# Designing a nanobody against a Weissella IrrE N-terminal-like domain protein

The target was an IrrE N-terminal-like domain-containing protein from Weissella.

Target sequence: MIPNNLEEVEALLDMKIYQAGIQLFEDEWESDDPDVAFRTNDDEYLIIMNTNFKTPYTRVHRKAHEFSHTLYSDIQHGEAYHFSPYLRNKDEVVANHGGIKILTEIIYHEMPLEERDWMKFMDVMNLPIEYESIVQECVRTA

Starting nanobody, numbered sequentially like the target: EVQLVESGGGVVQPGGSLRLSCVASRISVSTSIMAWYRQTPGNQRDWLATIFKGDLKIYADSVKGRFTVSRDNAKNTVYLQMNSLRPEDTALYYCRDDTNDYWGQGTLVTVSS

Predicted complex (target, then binder):
């Protein structure tokens, strides 16, 4: 069962980020600009969560999205990729799908298929209807 | 359009210091991810340092501990303080607005005895 409190899910996500060798920072910007995935010149990645980013999306979804960028996007050396929920950019489509896949694997990988409630996932994560097909697929295949 | 103008380059002895400046127009350095790069003839530009929109600053391993990036929002200027300079630091140094993908024209630094 997915918990209403996402603290445990976020802790497991943070563990995966750490195990991947990725540095995770919080930084408070004057602006509410989105979170960032960044690549240094030693093929190392970091994620910066902007504590002033105002968004309806959950912190755990935002973090999983940036982690997905570090895994699946071709980030150039010294380049920053911002969180974007829109499905217009190829890299953002991949990151959104990859982020949901990571989270559903954390939550459901040991759960029998008939117990997996994709609608509850949508509700707890506060996801808009545009995410339904991605979530259904990721929950089913987790 | 956006202009980034670097200055402060020059000739310095090994072990010396220089402070580069990058004055921006038509953008605010406080709302941009700003970076420094350098280039030697025949090579691609090397990333050196990035200052994010808050106080977070990230450095390439080759300059960590010797170079410091900073900004002065009132002057709309980004700085690169370069200490303990070595001959291999000789290059054309560029300021970049990573958020909007603009580059300056560069300022030359020569480290020679």
């Amino acid at each position: 069962m997915i918990p209403n409190n996402l603290e445990e899910v976020e802790a497991l996500l943070d563990m995966k980020i750490y195990q991947a060798g990725i540095q995770l920072f919080e930084d408070e910007w004057e602006s509410d600009d989105p979170d960032v995935a960044f690549r240094t010149n030693d093929d190392e990645y970091l994620i910066i969560m902007n504590t002033n980013f105002k968004t309806p999306y959950t912190r755990v979804h935002r973090k999983a999205h940036e982690f997905s960028h570090t895994l699946y996007s071709d980030i150039q050396h010294g380049e920053a990729y911002h969180f974007s929920p829109y499905l217009r950019n190829k890299d953002e489509v991949v990151a959104n799908h990859g982020g949901i896949k990571i989270l559903t694997e954390i939550i459901y990988h040991e759960m029998p298929l008939e117990e997996r409630d994709w609608m509850k996932f949508m509700d707890v994560m506060n996801l808009p209807i545009e995410y339904e097909s991605i979530v259904q697929e990721c929950v089913r295949t987790a | 359009e956006v202009q980034l103008v670097e200055s402060g380059g020059g000739v310095v002895q090994p072990g010396g210091s220089l402070r580069l400046s990058c004055v921006a127009s038509r953008i605010s350095v406080s709302t941009s991810i700003m970076a420094w790069y350098r280039q030697t003839p025949g090579n691609q530009r090397d990333w050196l340092a990035t200052i994010f929109k808050g106080d977070l600053k990230i450095y390439a391993d080759s300059v960590k501990g010797r170079f410091t990036v900073s900004r002065d929002n009132a002057k709309n200027t980004v700085y690169l303080q370069m200490n303990s300079l070595r001959p291999e630091d000789t290059a054309l140094y560029y300021c970049r607005d990573d958020t909007n993908d603009y580059w300056g024209q560069g300022t030359l630094v020569t480290v020679s005895s």

Every structure and every change in binding described here came from computation, and none was measured.

## CDR2 and the target's hydrophobic strands

The first trial changed the binder's threonine 31 to proline, phenylalanine 52 to leucine, lysine 53 to arginine and leucine 56 to isoleucine. It came out far behind the parent sequence, the best design so far, in the prediction.

In the parent, Phe52 lay against the target's Val36, Phe38 and Ile48, and Leu56 against its Phe25, Asp27 and Ile48. Lys53 rested on target Trp29 and formed a salt bridge with target Asp33, which Thr31 only grazed. The variant could not be placed reliably, so its contacts were unknown. Three edits looked conservative, but keeping charge or hydrophobicity does not keep shape.

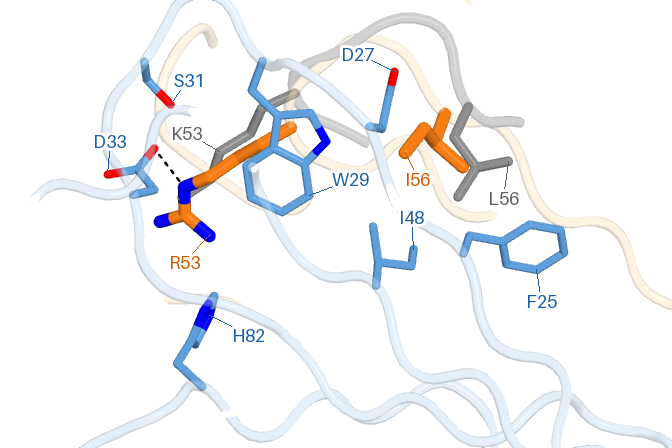
Lysine 53 to arginine and leucine 56 to isoleucine near target Phe25, Trp29, Asp33 and Ile48, with old side chains gray, new ones orange and target residues blue. The close-ups each come from a single predicted structure, whose polar contacts are dashed; the description keeps to bonds found in a majority of the models.

The second trial took aspartate 55 to threonine, leucine 56 to phenylalanine, isoleucine 58 to leucine and aspartate 98 to phenylalanine. The predicted loss was large, with no dependable pose. Binder Asp55 and Asp98, the latter in CDR3, had made only marginal contact, whereas Leu56 had sat on the hydrophobic strands and Ile58 on target Leu46. Reshaping those two may have spoiled the fit, though no edit was isolated.

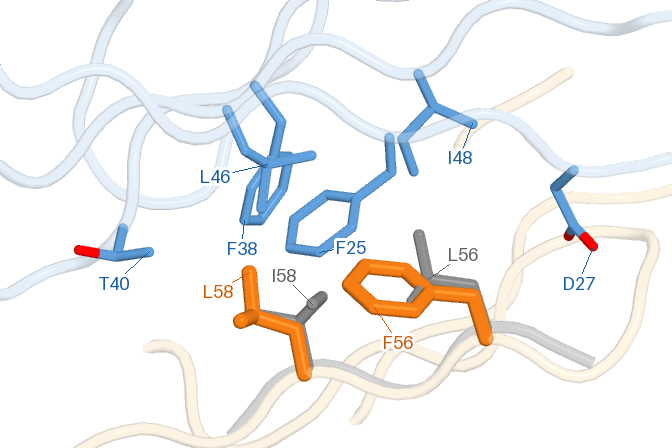
Leucine 56 to phenylalanine and isoleucine 58 to leucine beside target Phe25, Leu46 and Ile48.

Next came threonine 50 to tryptophan, phenylalanine 52 to lysine, aspartate 55 to asparagine and arginine 96 to tyrosine. The predicted effect was strongly negative, and the binding geometry was unresolved. Binder Thr50 and Phe52 had both contacted target Phe38, while Asp55 and Arg96 were peripheral. A bulky indole and a charge on that nonpolar patch were plausible liabilities.

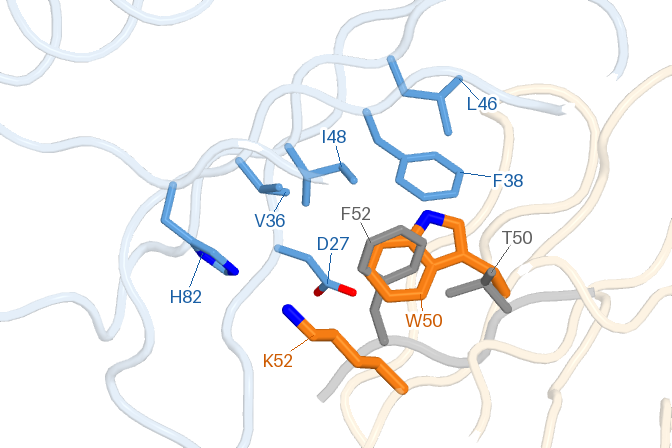
Phenylalanine 52 to lysine and threonine 50 to tryptophan near target Val36, Phe38 and Ile48.

The fourth trial combined phenylalanine 52 to isoleucine, lysine 53 to aspartate, glycine 54 to leucine and isoleucine 58 to aspartate. This was predicted to weaken binding greatly, and no trustworthy complex emerged. In the parent's arrangement, one new aspartate would have faced target Asp33, a like charge, and the other target Leu46, a poor partner for a carboxylate. Either might have contributed, as might the loss of the ring or the glycine.

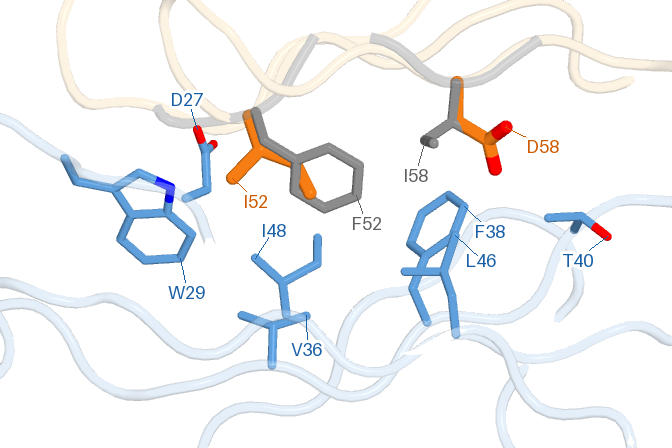
Isoleucine 58 to aspartate and phenylalanine 52 to isoleucine, laid onto the parent's pose near target Phe38, Leu46 and Ile48.

In the fifth trial, isoleucine 33 to phenylalanine accompanied threonine 50 to valine, phenylalanine 52 to histidine and leucine 56 to glycine. The variant fell far behind in the prediction, without a settled pose. Binder Ile33 had merely brushed target Val36, Ala80 and His82, but Phe52 and Leu56 had together covered target Ile48. A polar ring and a missing side chain would probably have covered it poorly.

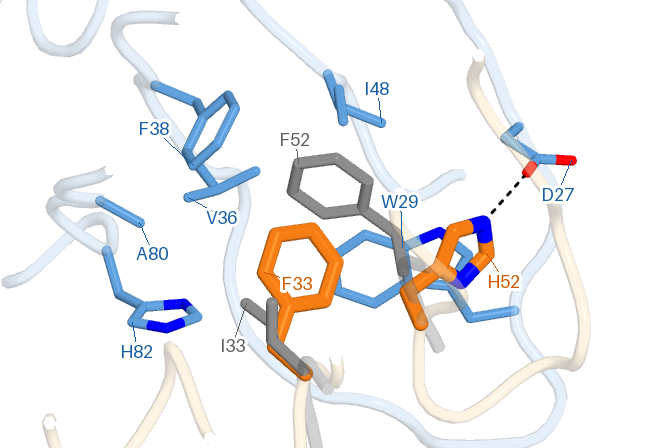
Phenylalanine 52 to histidine and isoleucine 33 to phenylalanine near target Val36, Phe38, Ala80 and His82.

The sixth trial made one edit, threonine 50 to glutamate, and the result was a large predicted loss. The small, neutral threonine had rested on target Phe38, and the glutamate variant had no credible placement. Burying a charge against an aromatic ring means shedding water with little in return, which was a likely reason.

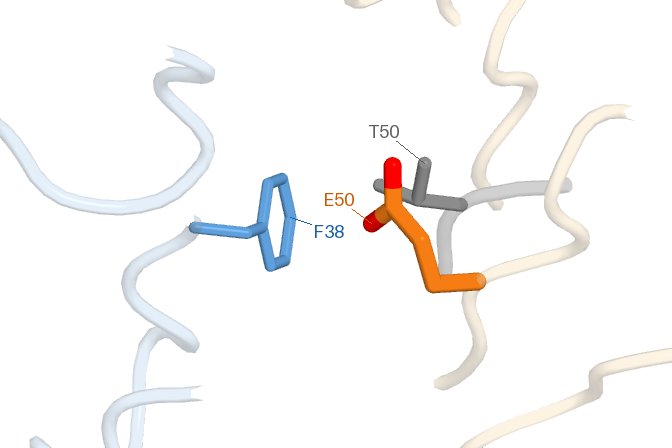
Threonine 50 to glutamate beside target Phe38.

Lysine 53 to threonine, leucine 56 to glycine, isoleucine 58 to asparagine and aspartate 98 to serine made up the seventh trial. The predicted effect was heavily negative, and the pose was uncertain. These edits removed the charge that had paired with target Asp33 and the hydrophobic groups that had met target Phe25, Leu46 and Ile48. Their separate costs could not be told apart.

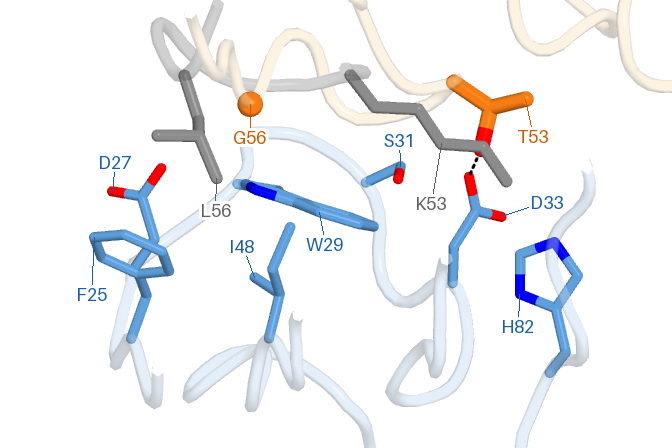
Lysine 53 to threonine and leucine 56 to glycine near target Phe25, Trp29, Asp33 and Ile48.

The eighth trial changed threonine 50 to glycine, phenylalanine 52 to isoleucine, isoleucine 58 to leucine and aspartate 98 to glutamine. It was predicted to weaken binding sharply, with no reliable docking. Two binder side chains that had met target Phe38 were now absent or smaller, so a gap over that ring was one possible explanation.

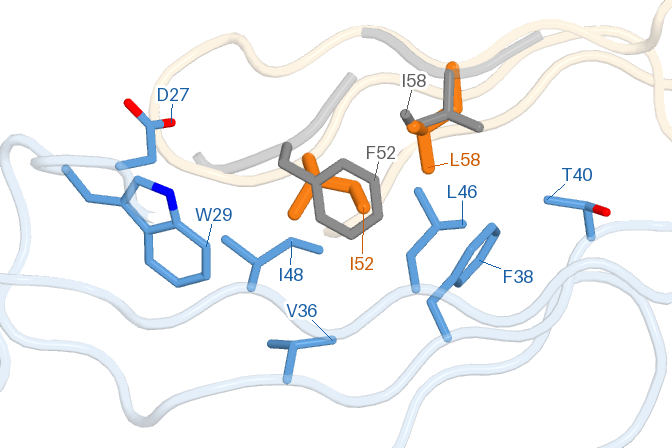
Phenylalanine 52 to isoleucine and isoleucine 58 to leucine near target Phe38, Leu46 and Ile48.

## The CDR2 turn and target residues 27 to 30

The ninth trial, glycine 54 to phenylalanine alone, came out far behind in the prediction. The glycine had skimmed target Asp27, Glu28 and Trp29, and the variant found no convincing pose. Such light contact need not have meant there was room for a ring.

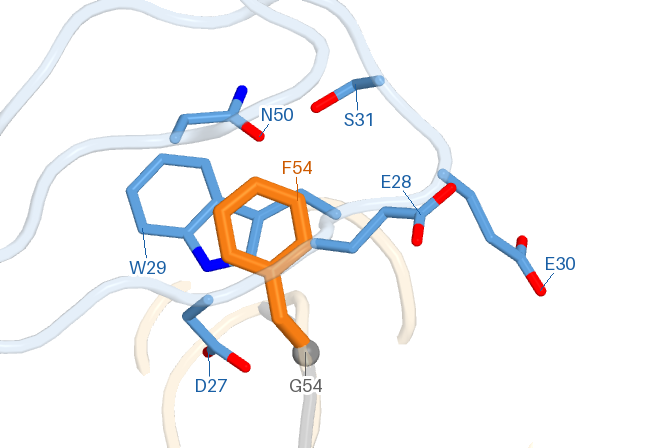
Glycine 54 to phenylalanine, laid onto the parent's pose near target Asp27, Glu28 and Trp29.

The tenth trial tested glycine 54 to leucine. It gave a clear predicted loss, though a smaller one than phenylalanine had. Again the complex was poorly defined, suggesting that an aliphatic side chain also sat badly beside that stretch of the target.

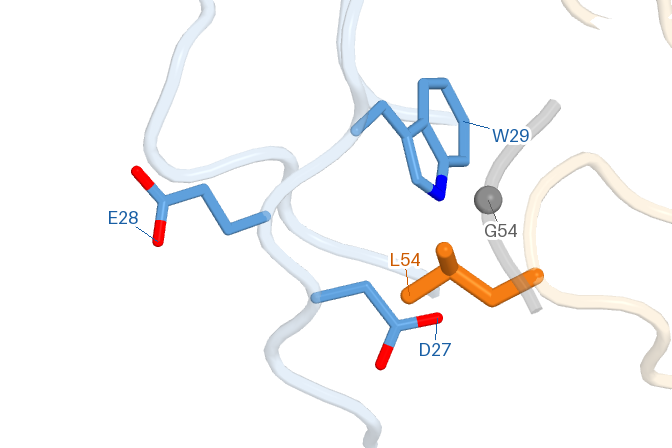
Glycine 54 to leucine beside target Asp27, Glu28 and Trp29.

For the eleventh trial, phenylalanine 52 to tyrosine, the predicted effect was strongly negative. The edit added only a hydroxyl, yet no firm pose remained. The original ring had nestled among target Val36, Phe38 and Ile48, which probably offered neither space nor a hydrogen-bond partner for it.

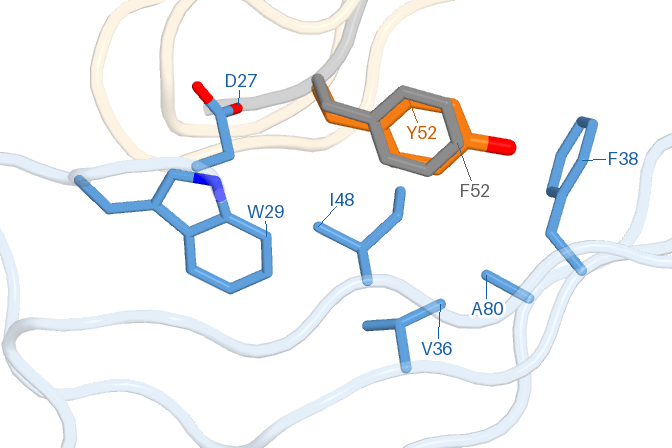
Phenylalanine 52 to tyrosine, laid onto the parent's pose near target Val36, Phe38 and Ile48.

The twelfth trial joined threonine 50 to serine, phenylalanine 52 to tyrosine, glycine 54 to serine and arginine 96 to asparagine. A large predicted loss followed, with the binder's placement in doubt. The tyrosine had been costly by itself, and the other edits, including a smaller side chain against target Phe38, did not rescue it.

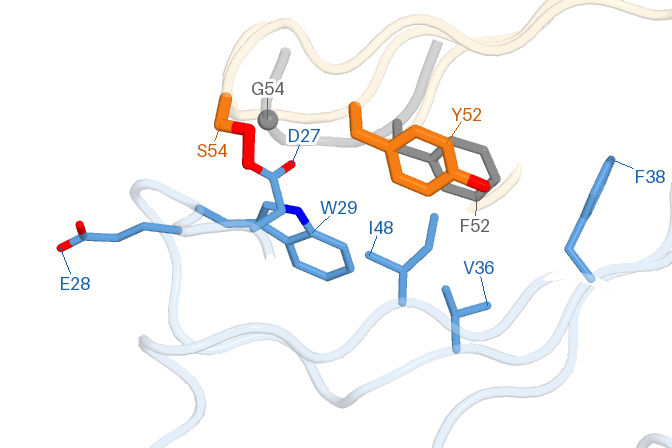
Phenylalanine 52 to tyrosine and glycine 54 to serine near target Asp27, Trp29, Val36 and Phe38.

Glycine 54 to alanine, the thirteenth trial, was predicted to weaken binding clearly. Even a methyl group left the pose undetermined. With alanine, leucine and phenylalanine all behind, the turn probably needed either glycine's backbone freedom or its close approach to the target.

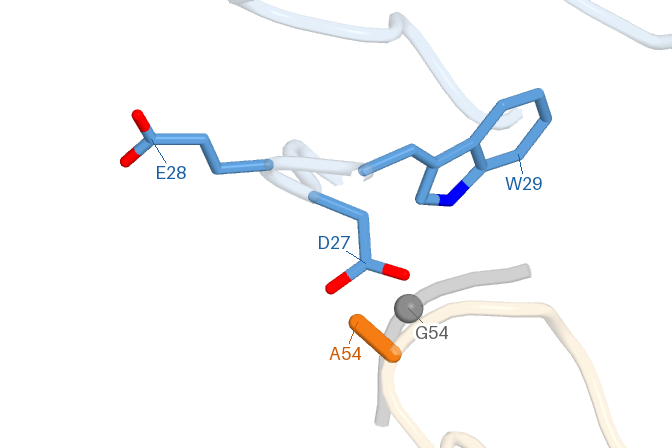
Glycine 54 to alanine beside target Asp27, Glu28 and Trp29.

The fourteenth trial, aspartate 55 to threonine alone, came out far ahead in the prediction and became the parent sequence.

Binder Asp55 had hovered near target Asp27, whereas Thr55 reached that residue with a backbone hydrogen bond. Removing one of two neighboring negative charges plausibly let the turn settle. Farther away, binder Arg96 gained packing and a salt bridge with target Glu79, although binder Asp98 also came near that like charge. The same edit had been in the second trial, where its companions evidently masked its value.

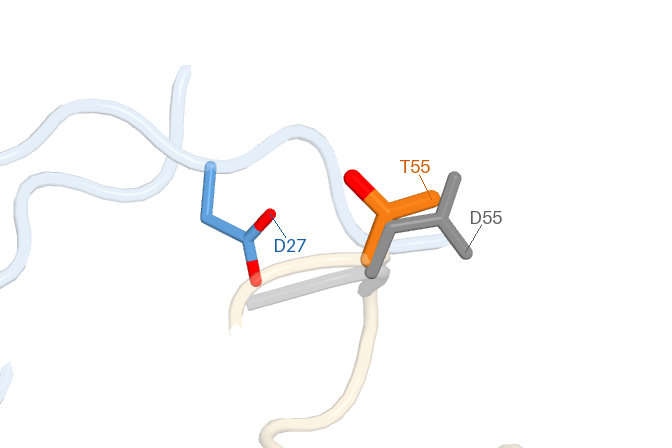
Aspartate 55 to threonine beside target Asp27.

The fifteenth trial added serine 30 to methionine, isoleucine 33 to methionine, lysine 53 to proline and arginine 96 to tyrosine. The set produced a clear predicted gain, and all four edits were carried forward.

In CDR1, Met30 and Met33 lay against target Glu30 and Ala80 respectively, where their predecessors had made only glancing contact. Binder Pro53 stayed on target Trp29 and traded the salt bridge with Asp33 for a hydrogen bond between its backbone and that of Glu30. Binder Tyr96 gave up the salt bridge with target Glu79 and held no lasting contact.

The neighbors shifted too. Binder Thr31, Trp47 and Phe52 picked up target Glu30, His77 and Trp29 respectively. Binder Gly54 and Leu56 lost backbone hydrogen bonds to target Asp27, and Leu56 also stopped resting on it. Closer packing and a stiffer loop may have outweighed these losses, but no single edit could be credited.

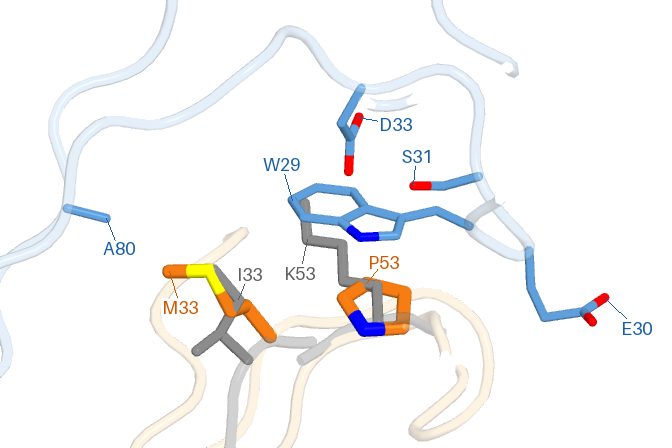
Lysine 53 to proline and isoleucine 33 to methionine near target Trp29, Glu30, Asp33 and Ala80.

## The end of CDR2 and the CDR3 edge

In the sixteenth trial, isoleucine 58 to proline was predicted to strengthen binding clearly, and it joined the parent sequence. The isoleucine had by then been touching target Thr40 and Leu46. Proline kept Leu46 and exchanged Thr40 for Phe38. Proline rings often sit well against aromatic side chains, which may have explained the gain.

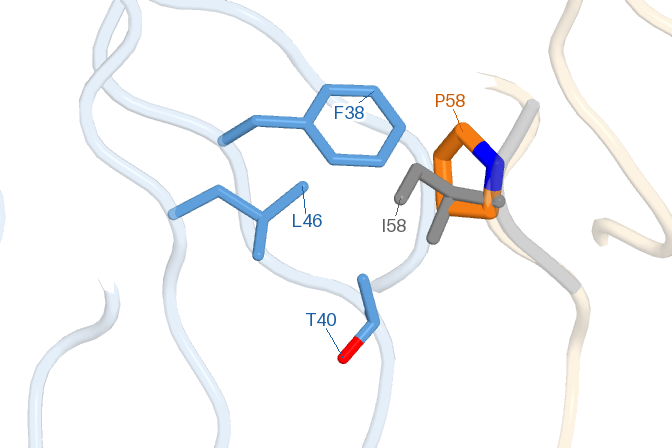
Isoleucine 58 to proline near target Phe38, Thr40 and Leu46.

The seventeenth trial, aspartate 98 to asparagine, left predicted binding essentially unchanged and was not kept. The aspartate had grazed target Gly78, Ala80 and His82, and the asparagine grazed only the first two. Charge at this edge seemed to matter little.

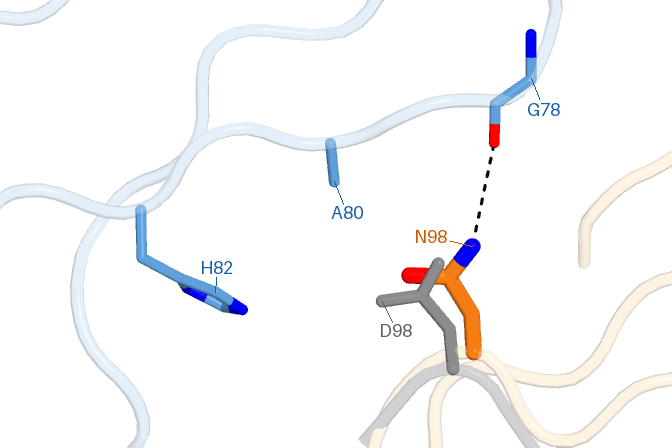
Aspartate 98 to asparagine near target Gly78, Ala80 and His82.

The eighteenth trial brought glycine 54 to leucine, threonine 55 to valine, tyrosine 59 to arginine and aspartate 98 to tryptophan. It came out far behind in the prediction, with no secure pose. Binder Thr55 had been packing against target Asp27 and hydrogen-bonding to it through both backbone and side chain, and valine lacked the hydroxyl. Leucine at 54 had already been unfavorable alone in the starting design. Binder Tyr59, near target Asn41, and Asp98 had made little contact, and the part their replacements played was unknown.

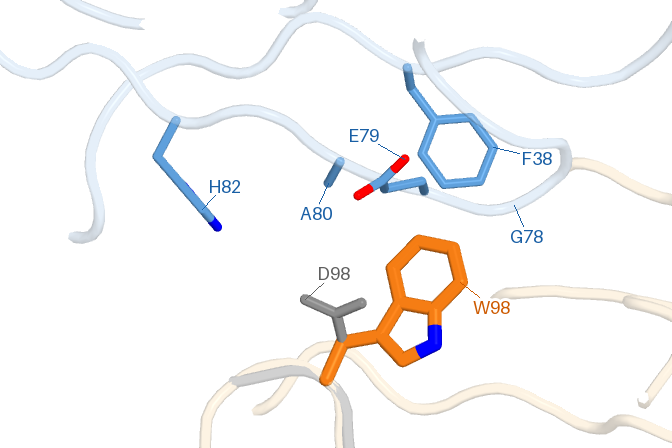
Aspartate 98 to tryptophan, laid onto the parent's pose near target Gly78, Glu79, Ala80 and His82.

## The whole interface

The best design came from the sixteenth trial and carried Met30, Met33, Pro53, Thr55, Pro58 and Tyr96. It stood far ahead of the start in the prediction, with a confidently modelled interface.

Final sequence: EVQLVESGGGVVQPGGSLRLSCVASRISVMTSMMAWYRQTPGNQRDWLATIFPGTLKPYADSVKGRFTVSRDNAKNTVYLQMNSLRPEDTALYYCYDDTNDYWGQGTLVTVSS

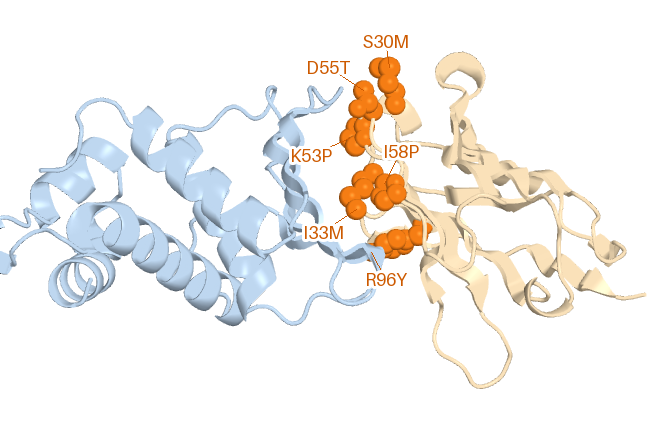
The final complex, with the target pale blue, the binder pale orange and side chains that differ from the start as orange spheres.

The predictions favored a close nonpolar fit around target Phe38, supplied by binder Met33, framework Trp47, Thr50, Phe52 and Pro58, with Leu56 covering target Phe25 and Ile48. Single edits supported a small, neutral residue at binder position 50, phenylalanine at 52 and proline at 58.

Along target residues 27 to 30, they favored glycine at binder position 54 and a neutral hydrogen-bonding threonine at 55. Pro53 and the CDR1 methionines were supported only as part of a group. Framework Asp61 hydrogen-bonded to target Asn41 despite lying near target Glu44, and CDR3 contributed little contact.

The predictions argued against a buried carboxylate at binder position 50, a ring hydroxyl at 52, a side chain at 54 and a negative charge at 55 facing target Asp27.